# Residue replacements in a minibinder against a carboxymuconolactone decarboxylase family protein

The target is a carboxymuconolactone decarboxylase family protein.

Target sequence: MTPSRPPVASLDTDAVPLHGGGTKDATERVDMDYTEHLRRLSIDAPGPEDRAATSDSLVDAKTRALVRLGALIAVSAAEASIHREVDEAVAAGAQASEVVGVLDSVMPLVGRACIVKASSKVASALGVELDLY

Starting binder sequence: SAEEERAKRIIYLLRRIRDLRRRIRAGDGEDVEALRREMRAAVEELARYRGPDDELVRLYRALLAA

Structure prediction before any mutation:
Amino acid sequence: MTPSRPPVASLDTDAVPLHGGGTKDATERVDMDYTEHLRRLSIDAPGPEDRAATSDSLVDAKTRALVRLGALIAVSAAEASIHREVDEAVAAGAQASEVVGVLDSVMPLVGRACIVKASSKVASALGVELDLY
Amino acid sequence: SAEEERAKRIIYLLRRIRDLRRRIRAGDGEDVEALRREMRAAVEELARYRGPDDELVRLYRALLAA
């Protein structure tokens, strides 16, 4: 879902009325188009084909969600993506201890600092309070 | 399918419980007891899907008891 459209308006400016330069209508339409795309990315809104097409009979749904969670931790994914994958893991039958265990499982590969950063996102996903040391 | 519906319901309950917890912790202006009742209902429904020994169910029940 990469925006490849340039910011330059098309030759036909029907969506951008001939009001003076920098018209509110043109600016508002451009802002709404890319801002909705940005909003969907920021919450990791699913694309219809990417996730459905990756169903794999060799790896059950629970295992797949936990593996994906580990990958998200490794790339320092946004909290929204972590939340979504934790939700998927739990819905597929993962226990809370198994979700937390992913942090321990990947720590030797990604390093402790990465895990400390990810732990607050995982705790938020599980509904655990971390701001009270 | 029934499995898909179950998973969607569980995800809904998890998100609702998360939201209710935040509001209970923060909501000085809200009816905290009503929020606690809503959370309890959501946790009991989660328990019907996951069982009483589920770690999340036990965690949430403990949080409600505090």

All structures and changes in binding described here are computed predictions, not laboratory measurements.

Trial 1. Replacing Ile11 with Pro in the binder's first helix is expected to give a weaker binder. Isoleucine rests against target Asp87 and Ala91, whereas proline reaches only Ala91. Binder Ile10 and Leu14 pick up packing on target Val90 and Asp87, respectively, but binder Arg15 loses its salt bridge to Asp87. Proline lacks the amide hydrogen a helix normally uses and may shift how this one sits. The starting sequence remains the working design.

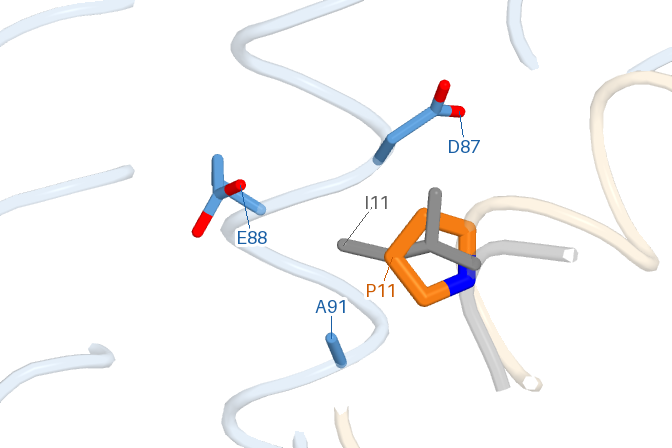
Binder Ile11 to Pro, with the old side chain in gray, the new one in orange, and target Asp87, Glu88 and Ala91 in blue. Throughout, dashed lines are the polar contacts of just the one model drawn; the description keeps to bonds found in a majority of the models.

Trial 2. Leu14 to Pro, Arg25 to Thr, Arg50 to Ile and Glu55 to Thr together make what is expected to be a much weaker binder. In the working design, Leu14 touches target Val90, Arg25 pairs with target Asp131, Arg50 hydrogen-bonds to the backbone of target Val90 and Ala94, and Glu55 bonds along target Gln95 to Ser97. The variant, altered in all three helices, cannot be placed reliably on the target, and no single replacement can be blamed.

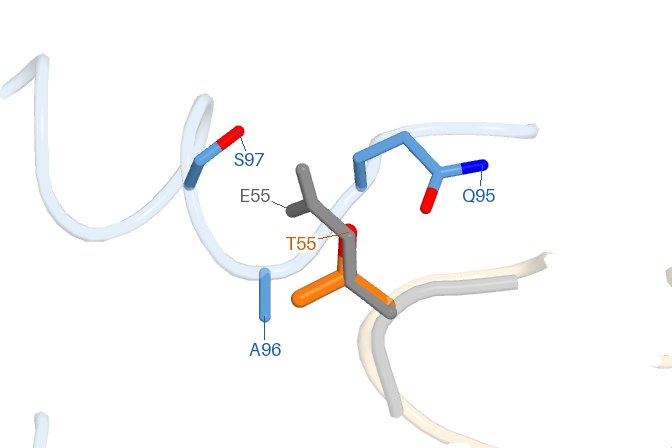
Glu55 to Thr beside target Gln95, Ala96 and Ser97, with the variant superposed on the earlier design's pose.

Trial 3. With Ile10 to His, Ile11 to Asn, Arg18 to Val and Leu56 to Trp, the expectation is a far weaker binder. The isoleucines normally cover target Ala91, Arg18 pairs with target Asp87, and Leu56 nestles against target Val90, Ala96 and Leu126. No dependable bound arrangement emerges. Polar groups on a nonpolar patch, a missing charge and an oversized ring could each contribute.

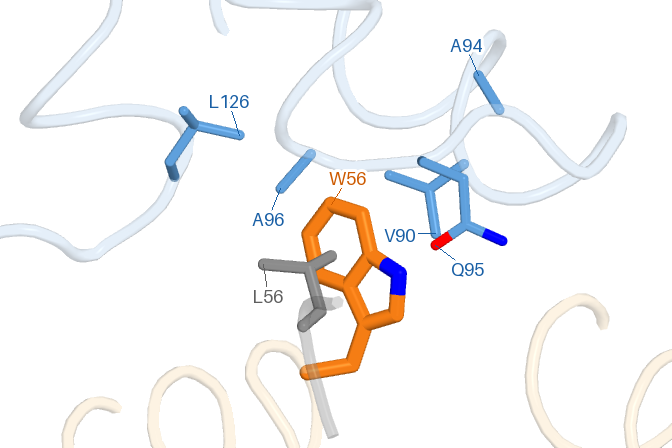
Leu56 to Trp among target Val90, Ala94, Gln95, Ala96 and Leu126.

Trial 4. Arg22 to Tyr and Arg50 to Tyr are expected to yield a much weaker binder. Position 22 makes no lasting target contact with either side chain. In the second helix, Tyr50 keeps the hydrogen bond to the backbone of target Val90 and packs against that residue, but loses the bond to target Ala94. Binder Arg25 also lets go of target Asp131. The rigid ring may fit poorly at position 50, though an indirect effect of Tyr22 cannot be excluded.

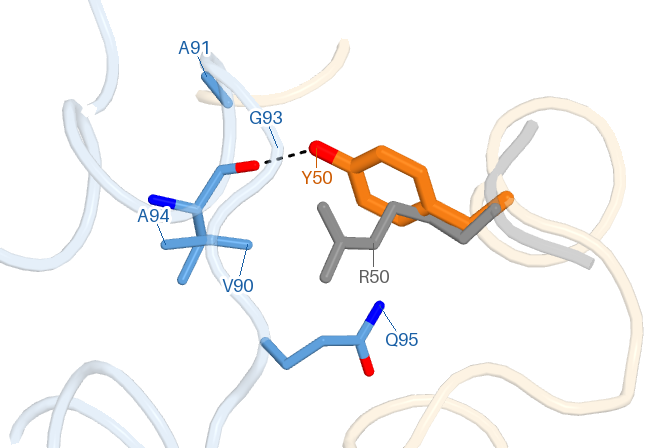
Arg50 to Tyr near target Val90, Ala91, Gly93, Ala94 and Gln95.

Trial 5. Arg21 to Asn, in the first helix, leaves predicted binding about the same. Arginine hydrogen-bonds to the backbone of target Gly127, which the shorter asparagine only grazes, and binder Arg18 loses its packing on target Ala125. These contacts seem to matter little here. With nothing gained, the working design keeps Arg21.

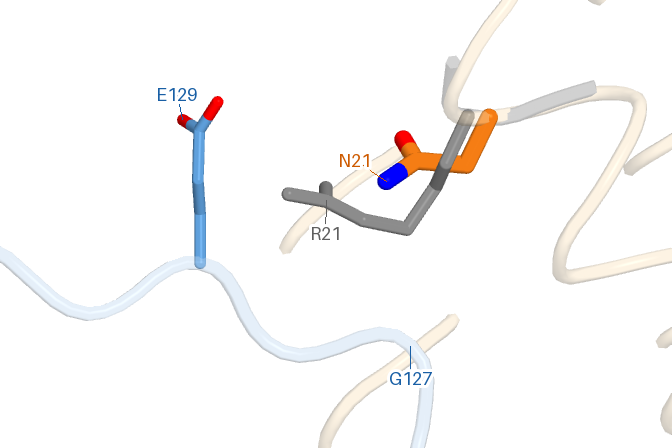
Arg21 to Asn alongside target Gly127 and Glu129.

Trial 6. The variant carrying Arg25 to Lys, Glu55 to Asp, Leu59 to Ile and Leu63 to Lys is expected to be a weaker binder. Lys25 loses the salt bridge to target Asp131 and hardly reaches target Glu129. Asp55 stays against the same target segment but no longer hydrogen-bonds to its Ala96 backbone or Ser97 side chain. Positions 59 and 63 keep their contacts, so the shorter reach at 25 and 55 is the likelier cause, even though both charges are preserved.

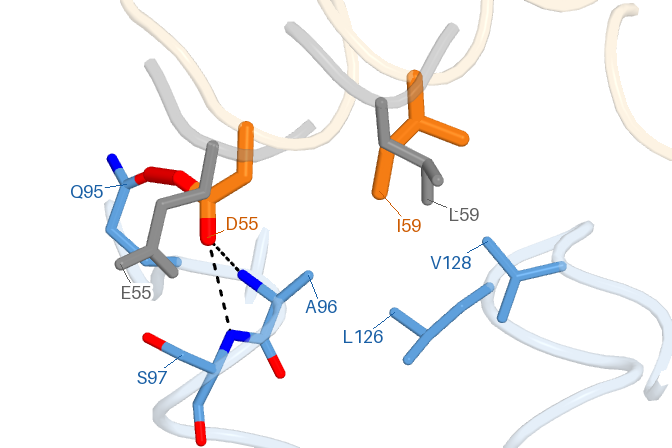
Glu55 to Asp and Leu59 to Ile, with target Gln95, Ala96, Ser97, Leu126 and Val128.

Trial 7. Combining Arg15 to Pro with Glu55 to Arg is expected to produce a far weaker binder. Arg15 ordinarily pairs with target Asp87, while Glu55, at the start of the third helix, hydrogen-bonds to target Ala96 and Ser97. The variant finds no convincing position on the target. Arginine cannot accept hydrogen bonds as a carboxylate does, and proline may distort the first helix, so either could be responsible.

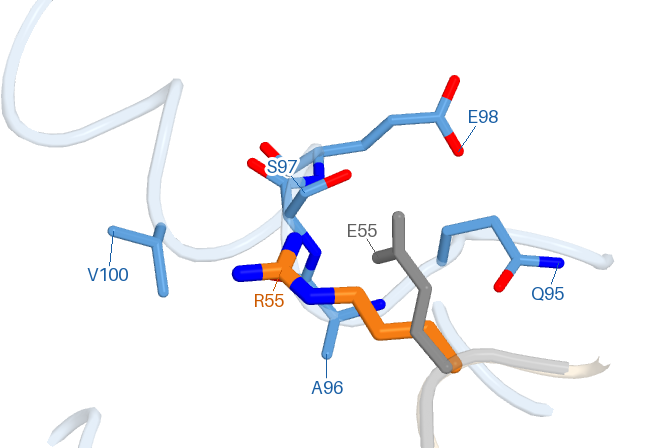
Glu55 to Arg, superposed on the earlier design's pose, near target Gln95, Ala96, Ser97, Glu98 and Val100.

Trial 8. Leu56 to Arg, on its own, is expected to make a much weaker binder. The leucine projects from the third helix onto target Val90, Ala96 and Leu126, all nonpolar. With arginine there, the complex is no longer well defined, probably because a long, charged side chain cannot be buried on this patch without a partner.

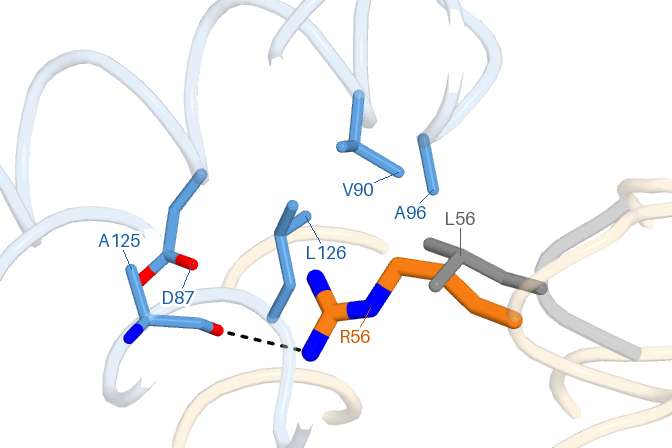
Leu56 to Arg amid target Asp87, Val90, Ala96, Ala125 and Leu126.

Trial 9. From Leu14 to Tyr, Arg18 to Tyr, Arg50 to Met and Asp54 to Ser, a much weaker binder is expected. The original residues supply packing on target Val90, a salt bridge to target Asp87, hydrogen bonds to the target backbone and, from the binder's loop residue Asp54, a bond to target Gln95. The variant's placement is too uncertain to read new contacts. Added bulk and the loss of arginine's hydrogen-bond donors are both plausible causes.

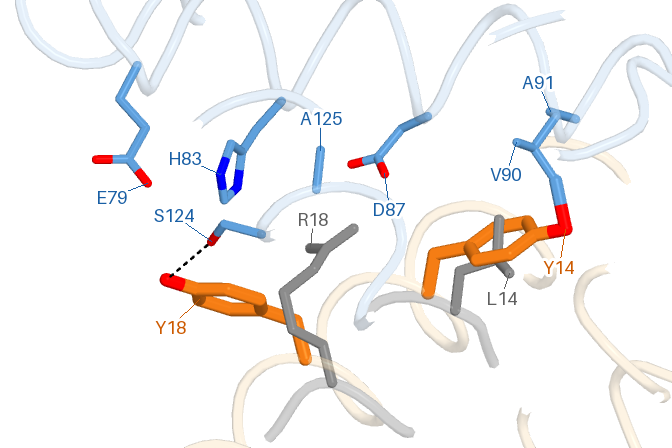
Arg18 to Tyr and Leu14 to Tyr, with target residues including His83, Asp87, Val90 and Ala125.

Trial 10. Arg50 to Trp alone is expected to give a far weaker binder. The flexible arginine reaches the backbone of target Val90 and Ala94, whereas the tryptophan variant has no trustworthy bound structure. Taken with the tyrosine in trial 4, this suggests that position 50 has little room for an aromatic ring. The working design is still the starting sequence.

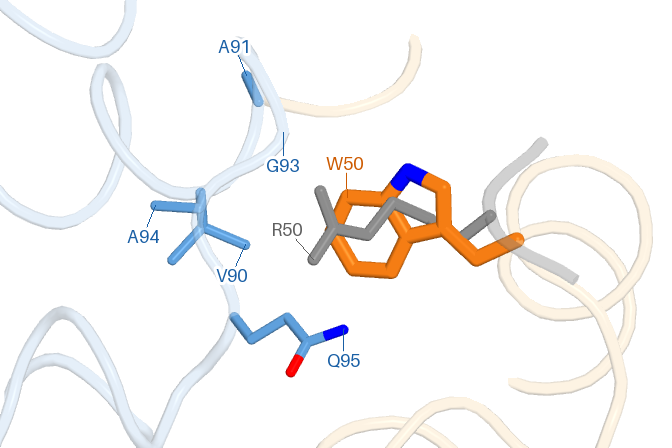
Arg50 to Trp next to target Val90, Ala91, Gly93, Ala94 and Gln95.

Trial 11. With Arg15 to Ala and Arg48 to Ser, the design is expected to be a stronger binder. Ala15 gives up the salt bridge to target Asp87, and binder Leu14 now packs against that aspartate. Position 48, in the second helix, has no persistent target contact before or after. The contacts do not readily explain the gain, although alanine favors helices and may ease the crowding of positive charge near binder Arg18. Both replacements enter the working design.

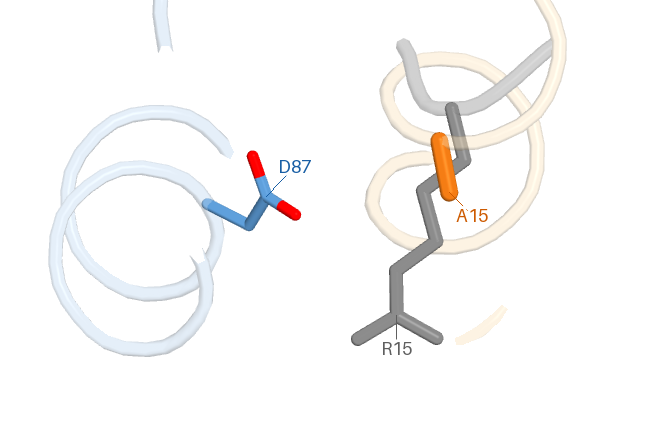
Arg15 to Ala opposite target Asp87.

Trial 12. Ile11 to Pro, Arg50 to Ile, Tyr60 to Lys and Leu63 to Gln are together expected to make a stronger binder. Ile11, by now touching target Asp87, Glu88 and Ala91, gives way to a proline that touches only Ala91. Ile50 loses arginine's bonds to the target backbone and just brushes Val90. In the third helix, Lys60 preserves the hydrogen bond to the backbone of target Leu126, and Gln63 adds one to that of target Gly127, which leucine scarcely reached. That bond may help, but its effect is not isolated. All four replacements are carried forward, including the proline that was unfavorable alone in trial 1.

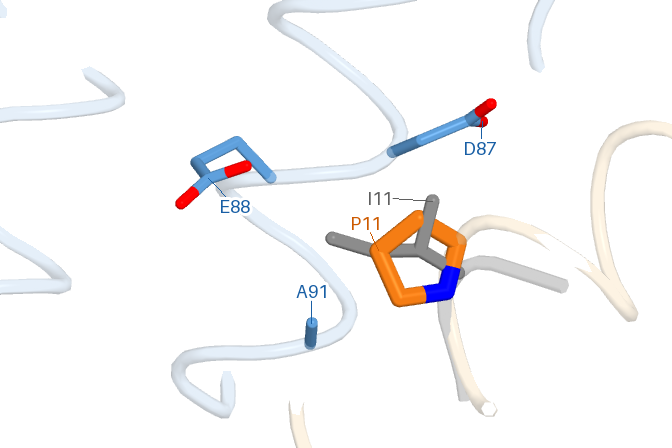
Ile11 to Pro against target Asp87, Glu88 and Ala91.

Trial 13. For Leu14 to Ala with Leu59 to Met, the prediction is a weaker binder. Ala14 still touches target Asp87 but falls short of target Val90, while methionine lies on target Val128 as leucine did. Lost nonpolar packing at position 14 is the more evident explanation, though the more flexible methionine may also carry a cost. Neither is kept.

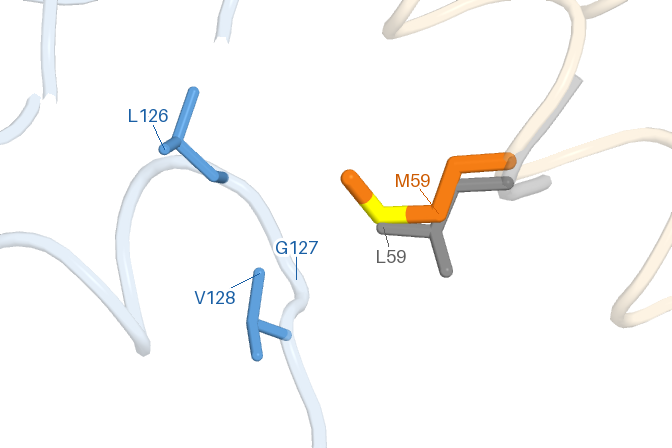
Leu59 to Met beside target Leu126, Gly127 and Val128.

Trial 14. Ile10 to Val, Ala15 to Arg, Arg21 to Gly and Lys60 to Tyr add up to what is expected to be a weaker binder. Gly21 removes the salt bridge that Arg21 now makes with target Glu129, and may loosen the helix. Arg15 only skims target Asp87, Tyr60 keeps the bond to target Leu126, and binder Leu59 comes off target Val128. There are gains too: Val10 reaches target Val90, binder Pro11 meets target Asp87, and binder Arg6 bonds to the backbone of target Ala91. These apparently do not compensate, and the working design stands.

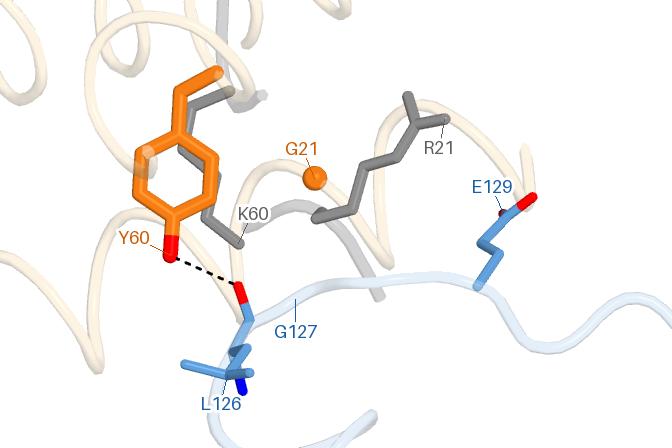
Lys60 to Tyr and Arg21 to Gly, with target Leu126, Gly127 and Glu129.

Trial 15. The single replacement Arg18 to Ser is expected to leave a much weaker binder. From the first helix, this arginine forms a salt bridge with target Asp87, hydrogen-bonds to target His83 and the backbone of target Ala125, and lies against both. The serine variant has no reliable binding position, presumably because so short and uncharged a side chain cannot span these separate stretches of the target.

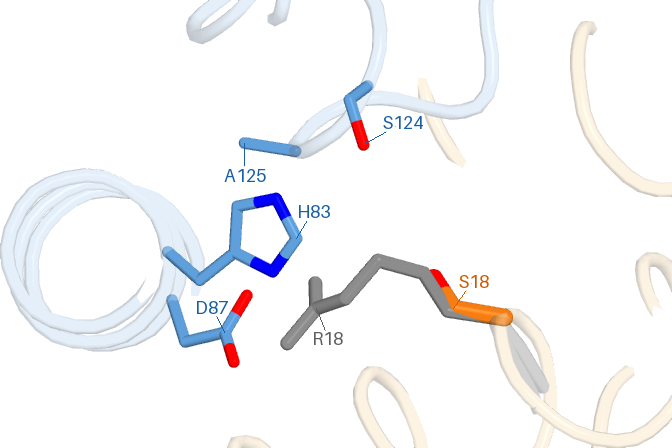
Arg18 to Ser, superposed on the earlier design's pose, with target His83, Asp87, Ser124 and Ala125.

Trial 16. After Ile10 to Phe, Leu14 to Lys, Arg21 to Ala and Glu55 to Ala, the design is expected to be a far weaker binder. Its bound structure is uncertain, so only the old contacts offer clues. The replacements would put bulk against target Ala91 and a charge beside target Val90, while removing the salt bridge to target Glu129 and the carboxylate that engages target Ala96 and Ser97. Their effects cannot be separated, and none is retained.

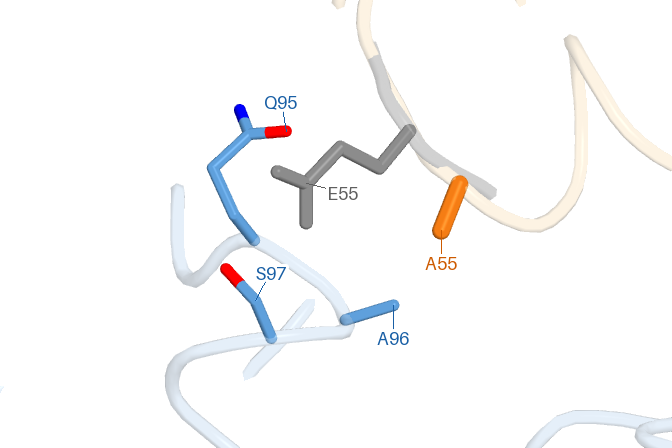
Glu55 to Ala by target Gln95, Ala96 and Ser97, with the variant superposed on the earlier design's pose.

Trial 17. Ile10 to Val, now by itself, is expected to give a stronger binder. Isoleucine packs only against target Ala91, whereas valine also meets target Val90. Binder Arg6 gains a hydrogen bond to the backbone of Ala91, and binder Pro11 settles on target Asp87. The smaller side chain may let the helix sit closer, and the result suggests that the loss in trial 14 comes from the accompanying replacements. Val10 joins the working design.

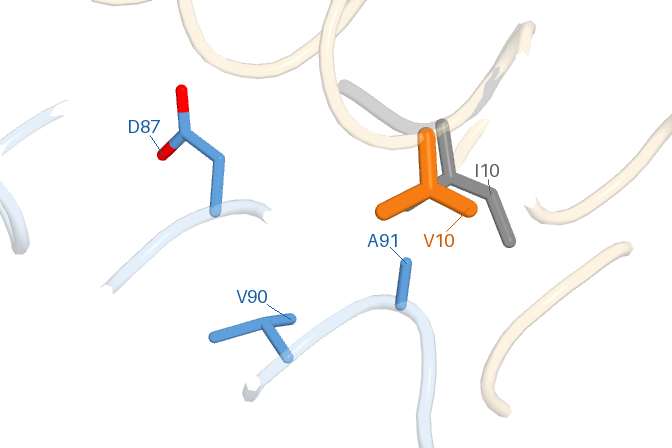
Ile10 to Val facing target Asp87, Val90 and Ala91.

This working design is the best of the run and is expected to be a much stronger binder than the starting one. It carries Ile10 to Val, Ile11 to Pro, Arg15 to Ala, Arg48 to Ser, Arg50 to Ile, Tyr60 to Lys and Leu63 to Gln, and its interface is predicted with confidence.

Final binder sequence: SAEEERAKRVPYLLARIRDLRRRIRAGDGEDVEALRREMRAAVEELASYIGPDDELVRLKRAQLAA

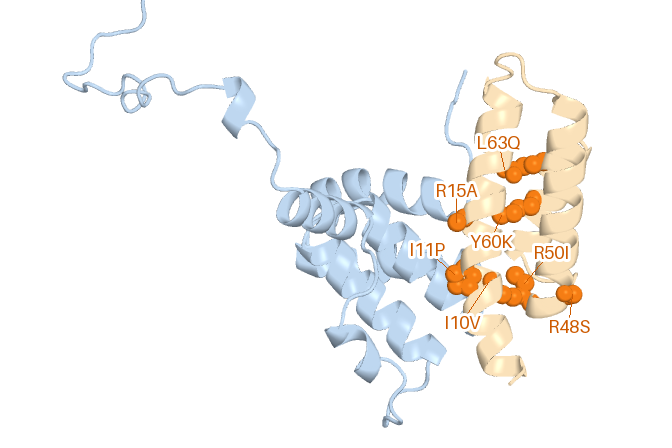
The whole final complex, with the target in pale blue, the binder in pale orange, and side chains that differ from the start as orange spheres.

Against this target, the predictions favor a compact nonpolar center surrounded by polar side chains with enough reach. Binder Val10, Leu14 and Leu56 cover target Val90, Ala91 and Leu126, and binder Leu59 extends the packing to target Val128. Modest aliphatic side chains appear to suit these positions, with valine preferred to isoleucine at 10. Single replacements point most clearly to Leu56 and Arg18 as residues to keep, the latter linking target His83, Asp87 and Ala125.

Around that center, the favored design uses Asp54 and Glu55 to hydrogen-bond along target Gln95 to Ser97. Every variant lacking Glu55 is predicted to bind more weakly, though each has other changes too. Binder Arg21 and Arg25 face the acidic target residues Glu129 and Asp131, with Arg21 dispensable at least in the starting design. The long hydrogen-bond donors Lys60 and Gln63 reach the target backbone at Leu126 and Gly127.

The predictions do not require arginine at binder position 15 or 50, and they accept Pro11 only in the company of other replacements. They argue against a positive charge at 56, a short side chain at 18 and a large aromatic ring at 50, and, less directly, against giving up leucine at 14 or shortening the side chains at 25 and 55.